# Reading a nanobody interface, change by change

The starting design is a 123-residue nanobody modelled against a bacterial plasmid stabilization system protein.

Target: MELRFRESAVVDVRTFVTSYIEGFFELYSDTGIWSEDAILQNVFSNGEKLFRDLYDAIEMQLSGSRVLGRKKLDRGWYECRFRSGTRLIIVYYSEDKKARIRWIESMHIERKPIIF

Starting nanobody: QVQLQESGGGLVQAGGSLRLSCAASGQTASKLNMGWFRQAPGKEREFVALIKSKGTISYYADSVQGRFTISRDNAETTVYLQMNSLKPEDTAVYYCAATSRHFPREPEEFDYWGQGTQVTVSS

Predicted complex (target, then binder):
Amino acid sequence: MELRFRESAVVDVRTFVTSYIEGFFELYSDTGIWSEDAILQNVFSNGEKLFRDLYDAIEMQLSGSRVLGRKKLDRGWYECRFRSGTRLIIVYYSEDKKARIRWIESMHIERKPIIF
Amino acid sequence: QVQLQESGGGLVQAGGSLRLSCAASGQTASKLNMGWFRQAPGKEREFVALIKSKGTISYYADSVQGRFTISRDNAETTVYLQMNSLKPEDTAVYYCAATSRHFPREPEEFDYWGQGTQVTVSS
């Protein structure tokens, strides 16, 4: 199945990563222990890793012909819950079976503490 | 490094269709995520569509969803943008772009750019 993300779903992923990065920056800036350059370098590296991990997990769970454990919702939507590592991801999607397209409508991604 | 060459632009009537092509060449081009941006006169470059290197994941700006389809021929490392139901507001220079980043959307997240191809939609 091809995966097509609605723009709102792309925004959901990017908003999550941005909020995570902002939380990291705030936490370590308030201590006064770390240089701004050290914080920014770590922030960038962690943000790219999160994007990659989310991308890989979504593709693994949702690009196949079947989505195991999905929950049917109203109006032909489905809910799929899975983990990327210990992080819970909830994906809301619809299907165009004739076109073999799975539309990723929105996502919720569990927040976790920043780990070095 | 990687070079991108767009083709297929031109003049078309409103409601018409065009197919843009972007040929990628160079080391590691087949591993890159590729997409399209557009820039109308006096406006900032805006995101249009992206397709992952494997071709299984794609996404679109809301303004083009349902009308435009991005696709990829991995054997040739060529990306296509099929543009249907074209409107005058789709008039712009269209740029192919590539990156190894995931979930890219902003122009600064793309490392490689084509020269652009003009699309003009007349009413």
């Amino acid at each position: 199945m091809e995966l097509r993300f609605r723009e709102s779903a792309v925004v959901d992923v990017r908003t999550f990563v941005t909020s995570y990065i902002e939380g990291f920056f705030e936490l370590y800036s308030d201590t006064g222990i770390w240089s701004e350059d050290a914080i920014l370098q770590n922030v960038f590296s962690n943000g790219e890793k999160l994007f990659r991990d989310l991308y890989d997990a979504i593709e693994m769970q949702l690009s196949g012909s079947r989505v195991l454990g999905r929950k049917k919702l109203d109006r032909g939507w489905y809910e799929c819950r899975f983990r990327s590592g210990t992080r819970l991801i909830i994906v809301y999607y619809s299907e165009d079976k004739k076109a073999r397209i799975r539309w990723i409508e929105s996502m919720h991604i569990e927040r976790k503490p920043i780990i070095f | 490094q990687v070079q991108l060459q767009e083709s297929g632009g031109g003049l078309v009537q409103a409601g018409g269709s065009l197919r843009l092509s972007c040929a990628a060449s160079g080391q590691t081009a087949s591993k890159l995520n590729m997409g399209w941006f557009r820039q109308a006169p006096g406006k900032e470059r805006e995101f249009v569509a992206l397709i992952k290197s494997k071709g299984t994941i794609s996404y679109y700006a809301d303004s083009v969803q349902g009308r435009f389809t991005i696709s990829r021929d991995n054997a040739e490392t060529t990306v296509y943008l099929q543009m249907n139901s074209l409107k005058p507001e789709d008039t712009a220079v269209y740029y192919c772009a590539a990156t190894s980043r995931h979930f890219p959307r902003e122009p600064e997240e793309f490392d490689y750019w084509g020269q652009g191809t003009q699309v003009t939609v007349s009413s």

Numbering runs sequentially along each chain, without an antibody numbering scheme. Nothing here has been made or assayed: structures and outcomes alike are computed.

The nanobody's CDR2 lies along a target strand, pairing backbones with Leu3 and Phe5. Its CDR3 rests on the target's helices, placing Phe103 among hydrophobic side chains. Salt bridges to the target's Glu7, Arg14, Glu48 and Glu59 surround these contacts.

Each mutant is built on, and compared with, the baseline, meaning the best design so far.

## 1. S58N/F103Y

Binder Ser58 pairs its backbone with target Leu3 and Phe5, while binder Phe103 nestles against target Phe5, Val13, Phe51 and Tyr55. Does S58N/F103Y compromise predicted binding?

Yes, severely, in the prediction. No reliable pose emerges. Burying a tyrosine hydroxyl could be costly, and asparagine is a poor strand former, but either change could be responsible.

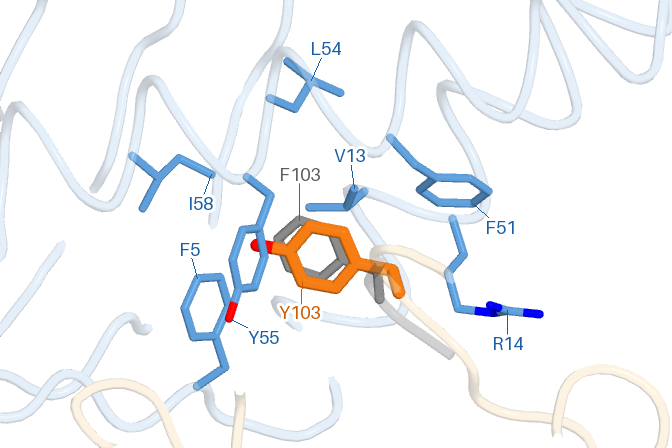
F103Y overlaid on the baseline pose near target Phe5, Val13, Phe51 and Tyr55, with the old side chain gray, the new one orange and target residues blue. Each close-up shows one of several predicted models, with close polar atoms joined by dashes; some don't hold up in repeat predictions, and the text doesn't count them.

## 2. N33S/G55L

Binder Asn33 only grazes target Tyr55, and binder Gly55 only grazes target Glu2. Does N33S/G55L improve or worsen binding in the model?

Predicted binding worsens greatly. The model cannot place this mutant with confidence, and such faint original contacts do not explain why.

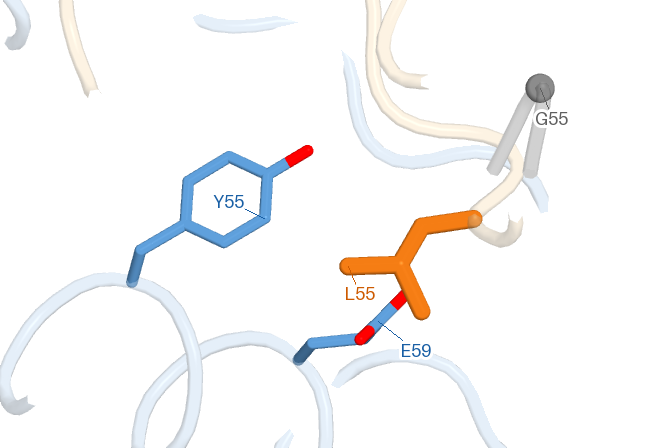
G55L overlaid on the baseline pose, with target Tyr55 and Glu59.

## 3. N33Q/G55K

The same binder positions, at the fringes of target Tyr55 and Glu2, now take glutamine and lysine. Should we expect N33Q/G55K to boost binding?

Yes, a boost is predicted, and this mutant becomes the baseline. Binder Gln33 hydrogen-bonds to target Tyr55, while binder Lys55 still hardly meets the target. Binder Thr56 and Phe103 gain packing against target Glu59 and Leu54 respectively, though binder Lys54 loses its salt bridge. Glutamine's longer reach may help, but the two changes share the credit.

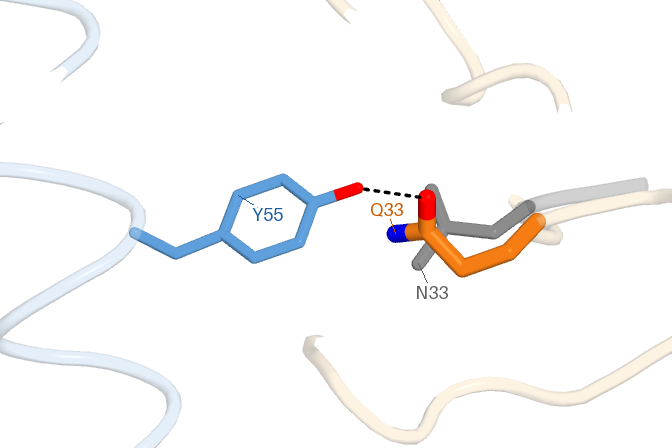
N33Q beside target Tyr55.

## 4. H102K

In this baseline, binder His102 hydrogen-bonds to target Glu48 and leans on Phe51, Arg52 and Tyr55. Is weaker binding predicted for H102K?

Yes, much weaker binding is predicted, and no dependable pose is found. A long, positive side chain may be unwelcome beside the target's Arg52.

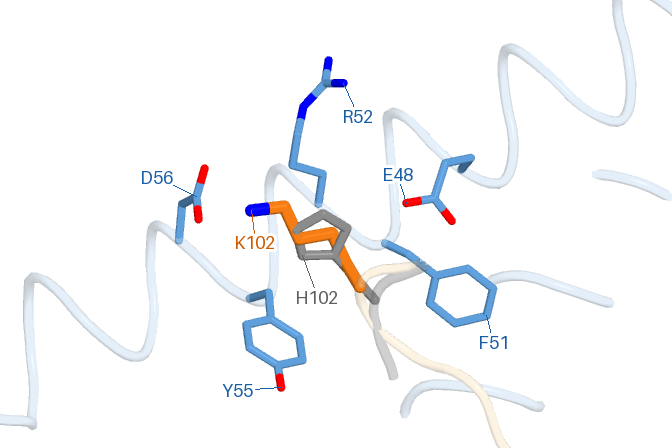
H102K overlaid on the baseline pose among target Glu48, Phe51, Arg52 and Tyr55.

## 5. H102S

Serine instead replaces the binder histidine that touches target Glu48, Phe51, Arg52 and Tyr55. What does H102S do to complex formation?

It is predicted to leave it essentially unaffected, so His102 stays. Serine gives up the Glu48 hydrogen bonds but keeps the other contacts. The ring and those bonds seem dispensable, suggesting that lysine's trouble was its charge or length.

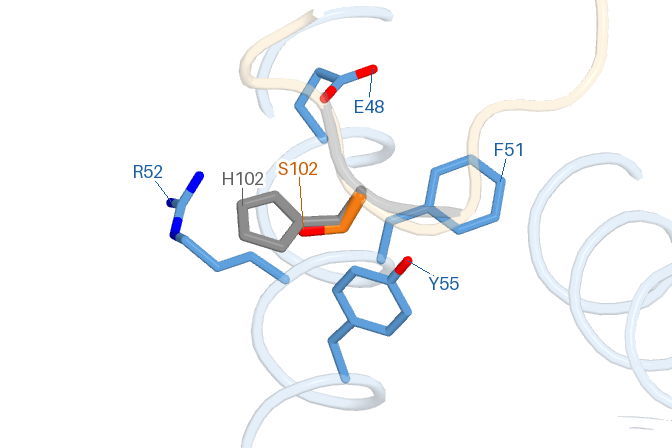
H102S among target Glu48, Phe51, Arg52 and Tyr55.

## 6. S100Q

Binder Ser100 makes only glancing contact with target Glu48. Does S100Q compromise modelled binding?

No, predicted binding matches the baseline, which is retained. Glutamine is just as peripheral, so its extra length apparently finds nothing useful.

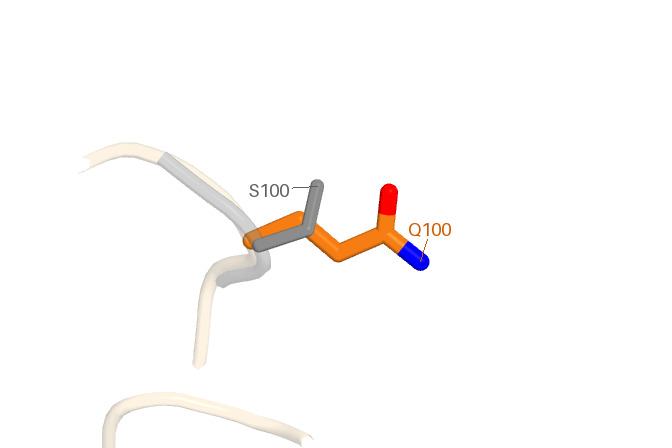
S100Q, with no target residue close enough to draw.

## 7. S58R/R101K

Binder Ser58 pairs with the target strand, and binder Arg101, salt-bridged to target Glu48 at the start, only brushes it in this baseline. Is S58R/R101K better or worse for predicted binding?

It is computed to be far worse, with no trustworthy pose. Arginine at 58 might crowd the strand or repel target Arg4, although the lysine could contribute too.

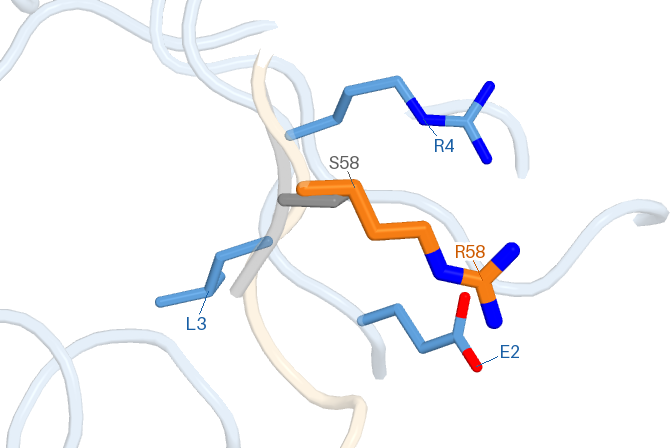
S58R overlaid on the baseline pose beside target Glu2, Leu3 and Arg4.

## 8. P104D/R105P

Binder Pro104 skims target Arg14, while binder Arg105 lies against that residue and forms a salt bridge with target Glu7. Should we expect a boost from P104D/R105P?

No, expect a steep decline. The complex cannot be modelled confidently. Proline cannot supply the salt bridge, and moving a proline along by one position may reshape CDR3.

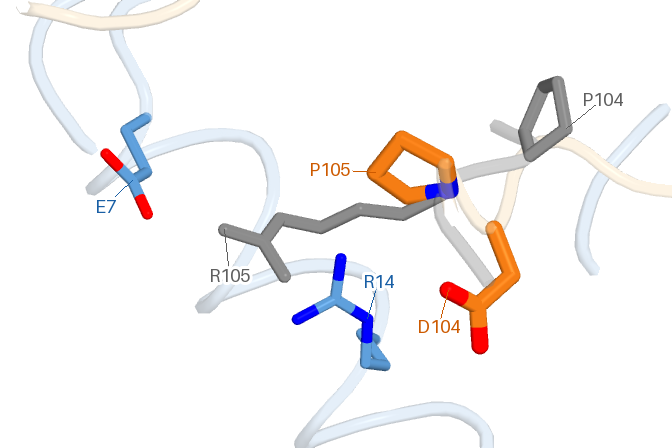
P104D and R105P with target Glu7 and Arg14.

## 9. S100K

Here a positive charge replaces binder Ser100, at the margin of target Glu48. Would S100K be expected to bind less well?

No, comparable binding is expected, and the baseline stands. Lysine forms no salt bridge and hardly reaches Glu48, so an opposite charge in the general neighbourhood seems insufficient.

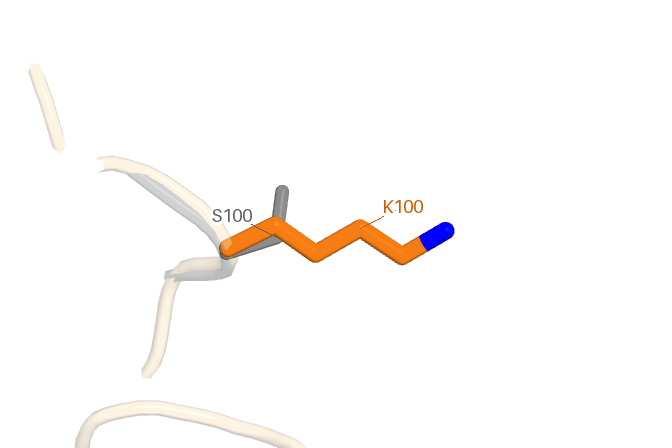
S100K, with no target residue in drawing range.

## 10. T56A/R105K

Binder Thr56 pairs its backbone with target Leu3, and both touches and hydrogen-bonds to target Glu59. Binder Arg105 bridges to target Glu7. How does T56A/R105K affect complex formation?

Complex formation is predicted to be strongly disfavoured. Ala56 keeps the backbone bond but loses Glu59, and binder Gln33 lets go of target Tyr55. Since Lys105 preserves the salt bridge, the missing threonine is a plausible cause, though it is not isolated.

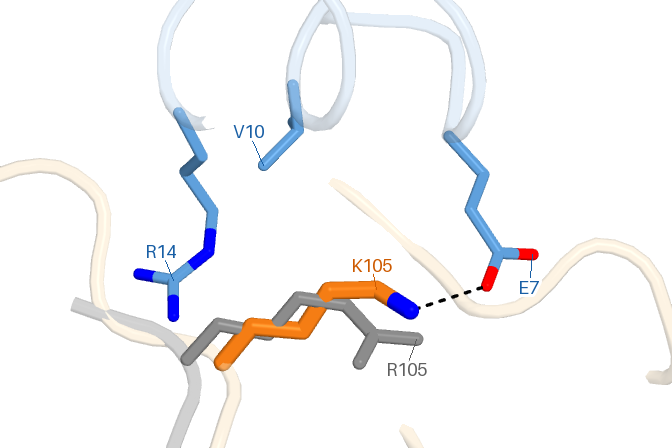
R105K with target Glu7, Val10 and Arg14.

## 11. A29S

Binder Ala29, in CDR1, has no consistent contact with the target. Is A29S predicted to compromise binding?

No, the prediction is about level, and the change is not kept. Serine also stays clear of the target, which probably explains the indifference.

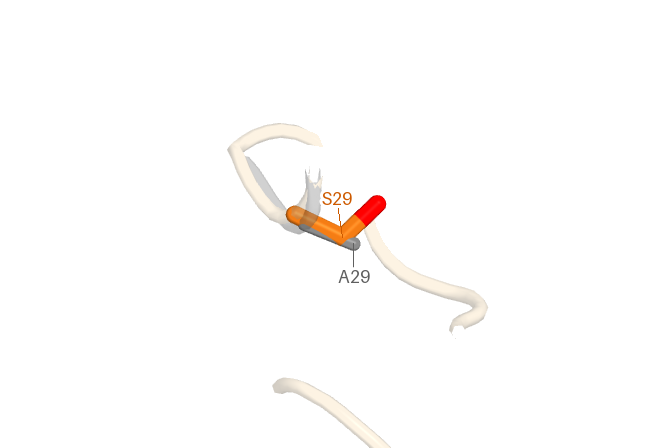
A29S, with no target residue near enough to show.

## 12. K52R/Y59V

Binder Lys52 rests on target Tyr55 and forms a salt bridge with Glu59, while binder Tyr59 covers target Phe5 and Val10. Does K52R/Y59V improve or worsen computed binding?

It worsens predicted binding substantially. Binder Arg52 bridges to target Asp56 instead, and Val59 keeps tyrosine's partners. Despite gains elsewhere, binder Gln33 and His102 both lose hold of target Tyr55. Arginine may disturb that area, or valine may cover too little surface.

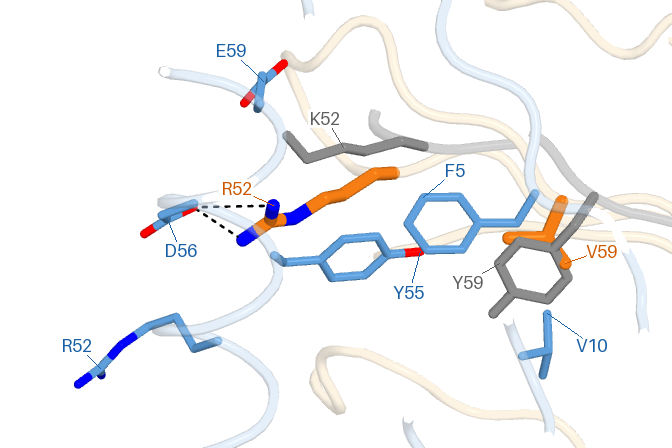
K52R and Y59V with target Phe5, Val10, Tyr55, Asp56 and Glu59.

## 13. R101K

Binder Arg101, lightly touching target Glu48, now changes on its own. Should we expect R101K to boost binding?

No, expect a decline. Lysine remains marginal to Glu48. Target Tyr55 loses its hydrogen bond to binder Gln33 and gains a backbone one with binder Phe103. These contacts offer no clear explanation, but the milder drop suggests that S58R added damage in mutant 7.

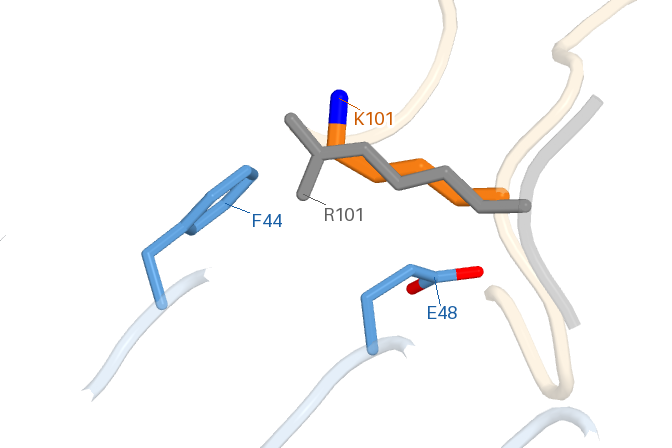
R101K near target Phe44 and Glu48.

## 14. P104W

Binder Pro104 has only a faint contact with target Arg14. Would P104W be expected to bind less well than the baseline?

Yes, far weaker binding is predicted, and the pose becomes uncertain. Proline may brace the loop next to binder Phe103, or tryptophan may simply be too large.

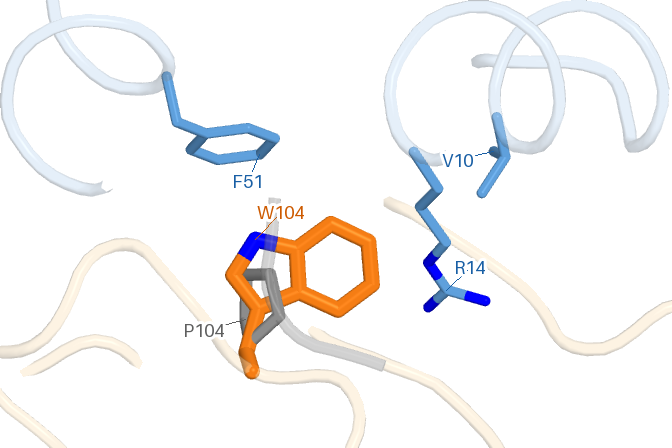
P104W near target Val10, Arg14 and Phe51.

## 15. K52N

A shorter, neutral residue replaces binder Lys52, which contacts target Tyr55 and pairs with the charge of Glu59. What does K52N do to complex formation?

Complex formation is predicted to be favoured, making this the new baseline. Binder Asn52 hydrogen-bonds to target Tyr55 as Gln33 releases it. Binder Lys54 regains its salt bridge to target Glu59, and binder Ile57 now touches that glutamate. Binder Ser58 adds a hydrogen bond to target Glu2, while the packing gained in mutant 3 disappears. A compact side chain may let CDR2 settle better, with Lys54 taking over the charge pairing.

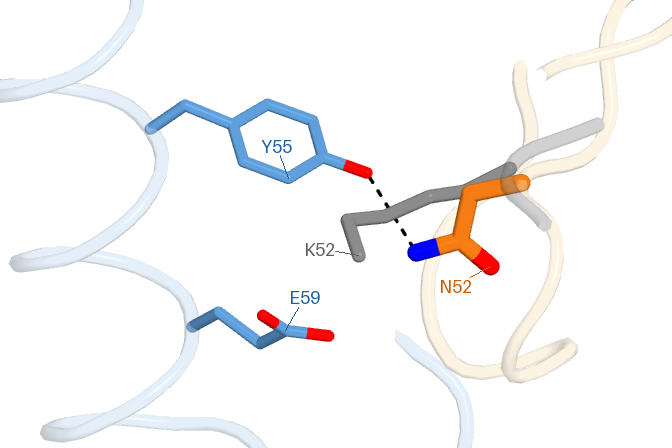
K52N with target Tyr55 and Glu59.

## 16. P104F

Phenylalanine takes the place of binder Pro104, at the edge of target Arg14. Does P104F compromise predicted binding?

Yes, heavily, according to the model, which finds no convincing pose. Every mutant lacking this proline has fared similarly, pointing to a role in loop shape.

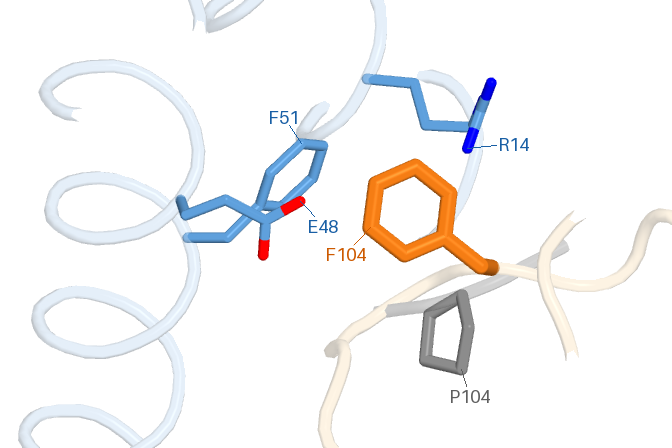
P104F near target Arg14, Glu48 and Phe51.

## 17. N52R/T56S

Binder Asn52 hydrogen-bonds to target Tyr55, and binder Thr56 to target Leu3 and Glu59. Does N52R/T56S help or hurt modelled binding?

It hurts predicted binding badly. Ser56 keeps both bonds, and binder Arg52 forms salt bridges with target Asp56 and Glu59. However, binder Lys54 loses Glu59 and binder Ser58 loses target Glu2. Arginine may displace its neighbours, though threonine's missing methyl could also matter.

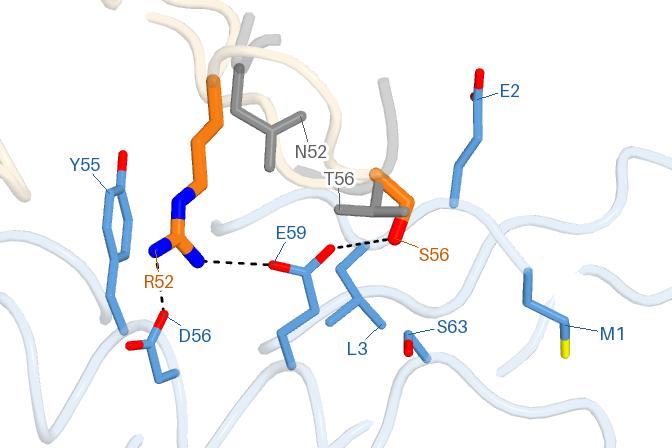
N52R and T56S with target Glu2, Leu3, Tyr55, Asp56 and Glu59.

## 18. I57V/F103L

Binder Ile57 sits against target Leu3, Phe5, Tyr55 and Glu59, and binder Phe103 against target Phe5, Val13, Phe51 and Tyr55. Should we expect I57V/F103L to boost binding?

No, expect a large decline. Val57 no longer reaches Glu59, and Leu103 no longer reaches Phe5. Together, the smaller side chains probably underfill the hydrophobic core.

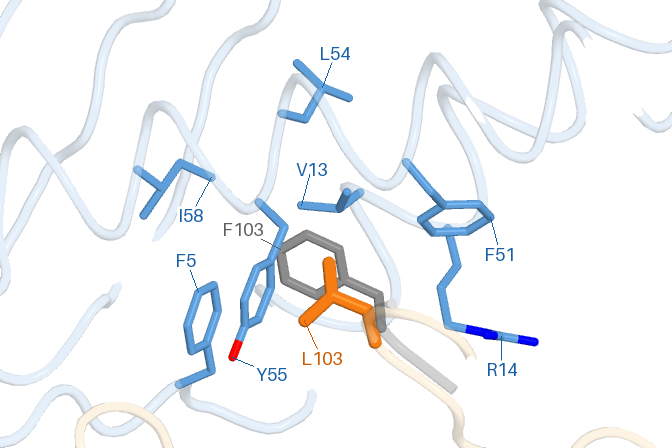
F103L among target Phe5, Val13, Phe51 and Tyr55.

## What this target wants

The best design is mutant 15, which carries N33Q/G55K/K52N. It has a confidently modelled interface and is predicted to bind far better than the start.

Final nanobody: QVQLQESGGGLVQAGGSLRLSCAASGQTASKLQMGWFRQAPGKEREFVALINSKKTISYYADSVQGRFTISRDNAETTVYLQMNSLKPEDTAVYYCAATSRHFPREPEEFDYWGQGTQVTVSS

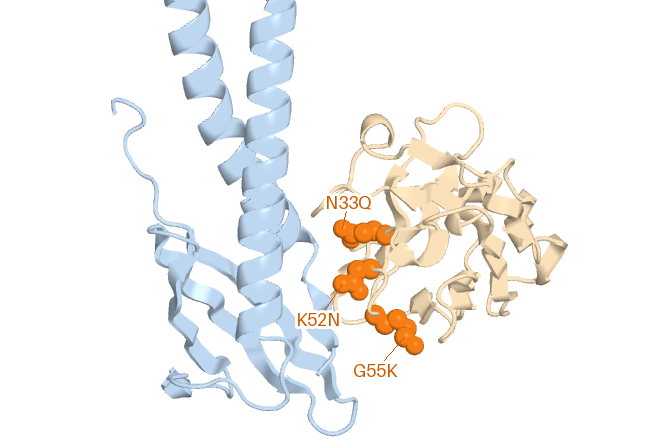
The final complex, with the target pale blue, the binder pale orange and side chains that differ from the start as orange spheres.

The predictions favour a well-filled hydrophobic core, with binder Ile57, Tyr59 and Phe103 covering the patch around target Phe5 and Tyr55. Beside it, binder Thr56 and Ser58 pair with the target strand and offer hydroxyls to Glu59 and Glu2. These residues were changed only in pairs, so their individual importance is inferred.

At binder position 52, the models prefer a compact, neutral hydrogen-bond partner for target Tyr55, and the Gln33/Lys55 pair is worth keeping. Around the rim, the favoured design matches binder Lys54, Arg101, Arg105 and Glu109 with target Glu59, Glu48, Glu7 and Arg14 respectively. Binder positions 29 and 100 tolerate the changes tried, and 102 accepts serine.

The predictions argue against replacing binder Pro104, putting lysine at 101 or 102, or shrinking the core. Arginine at 52 or 58 also appears only in poorly performing mutants. On this surface, fit seems to count for more than an added salt bridge.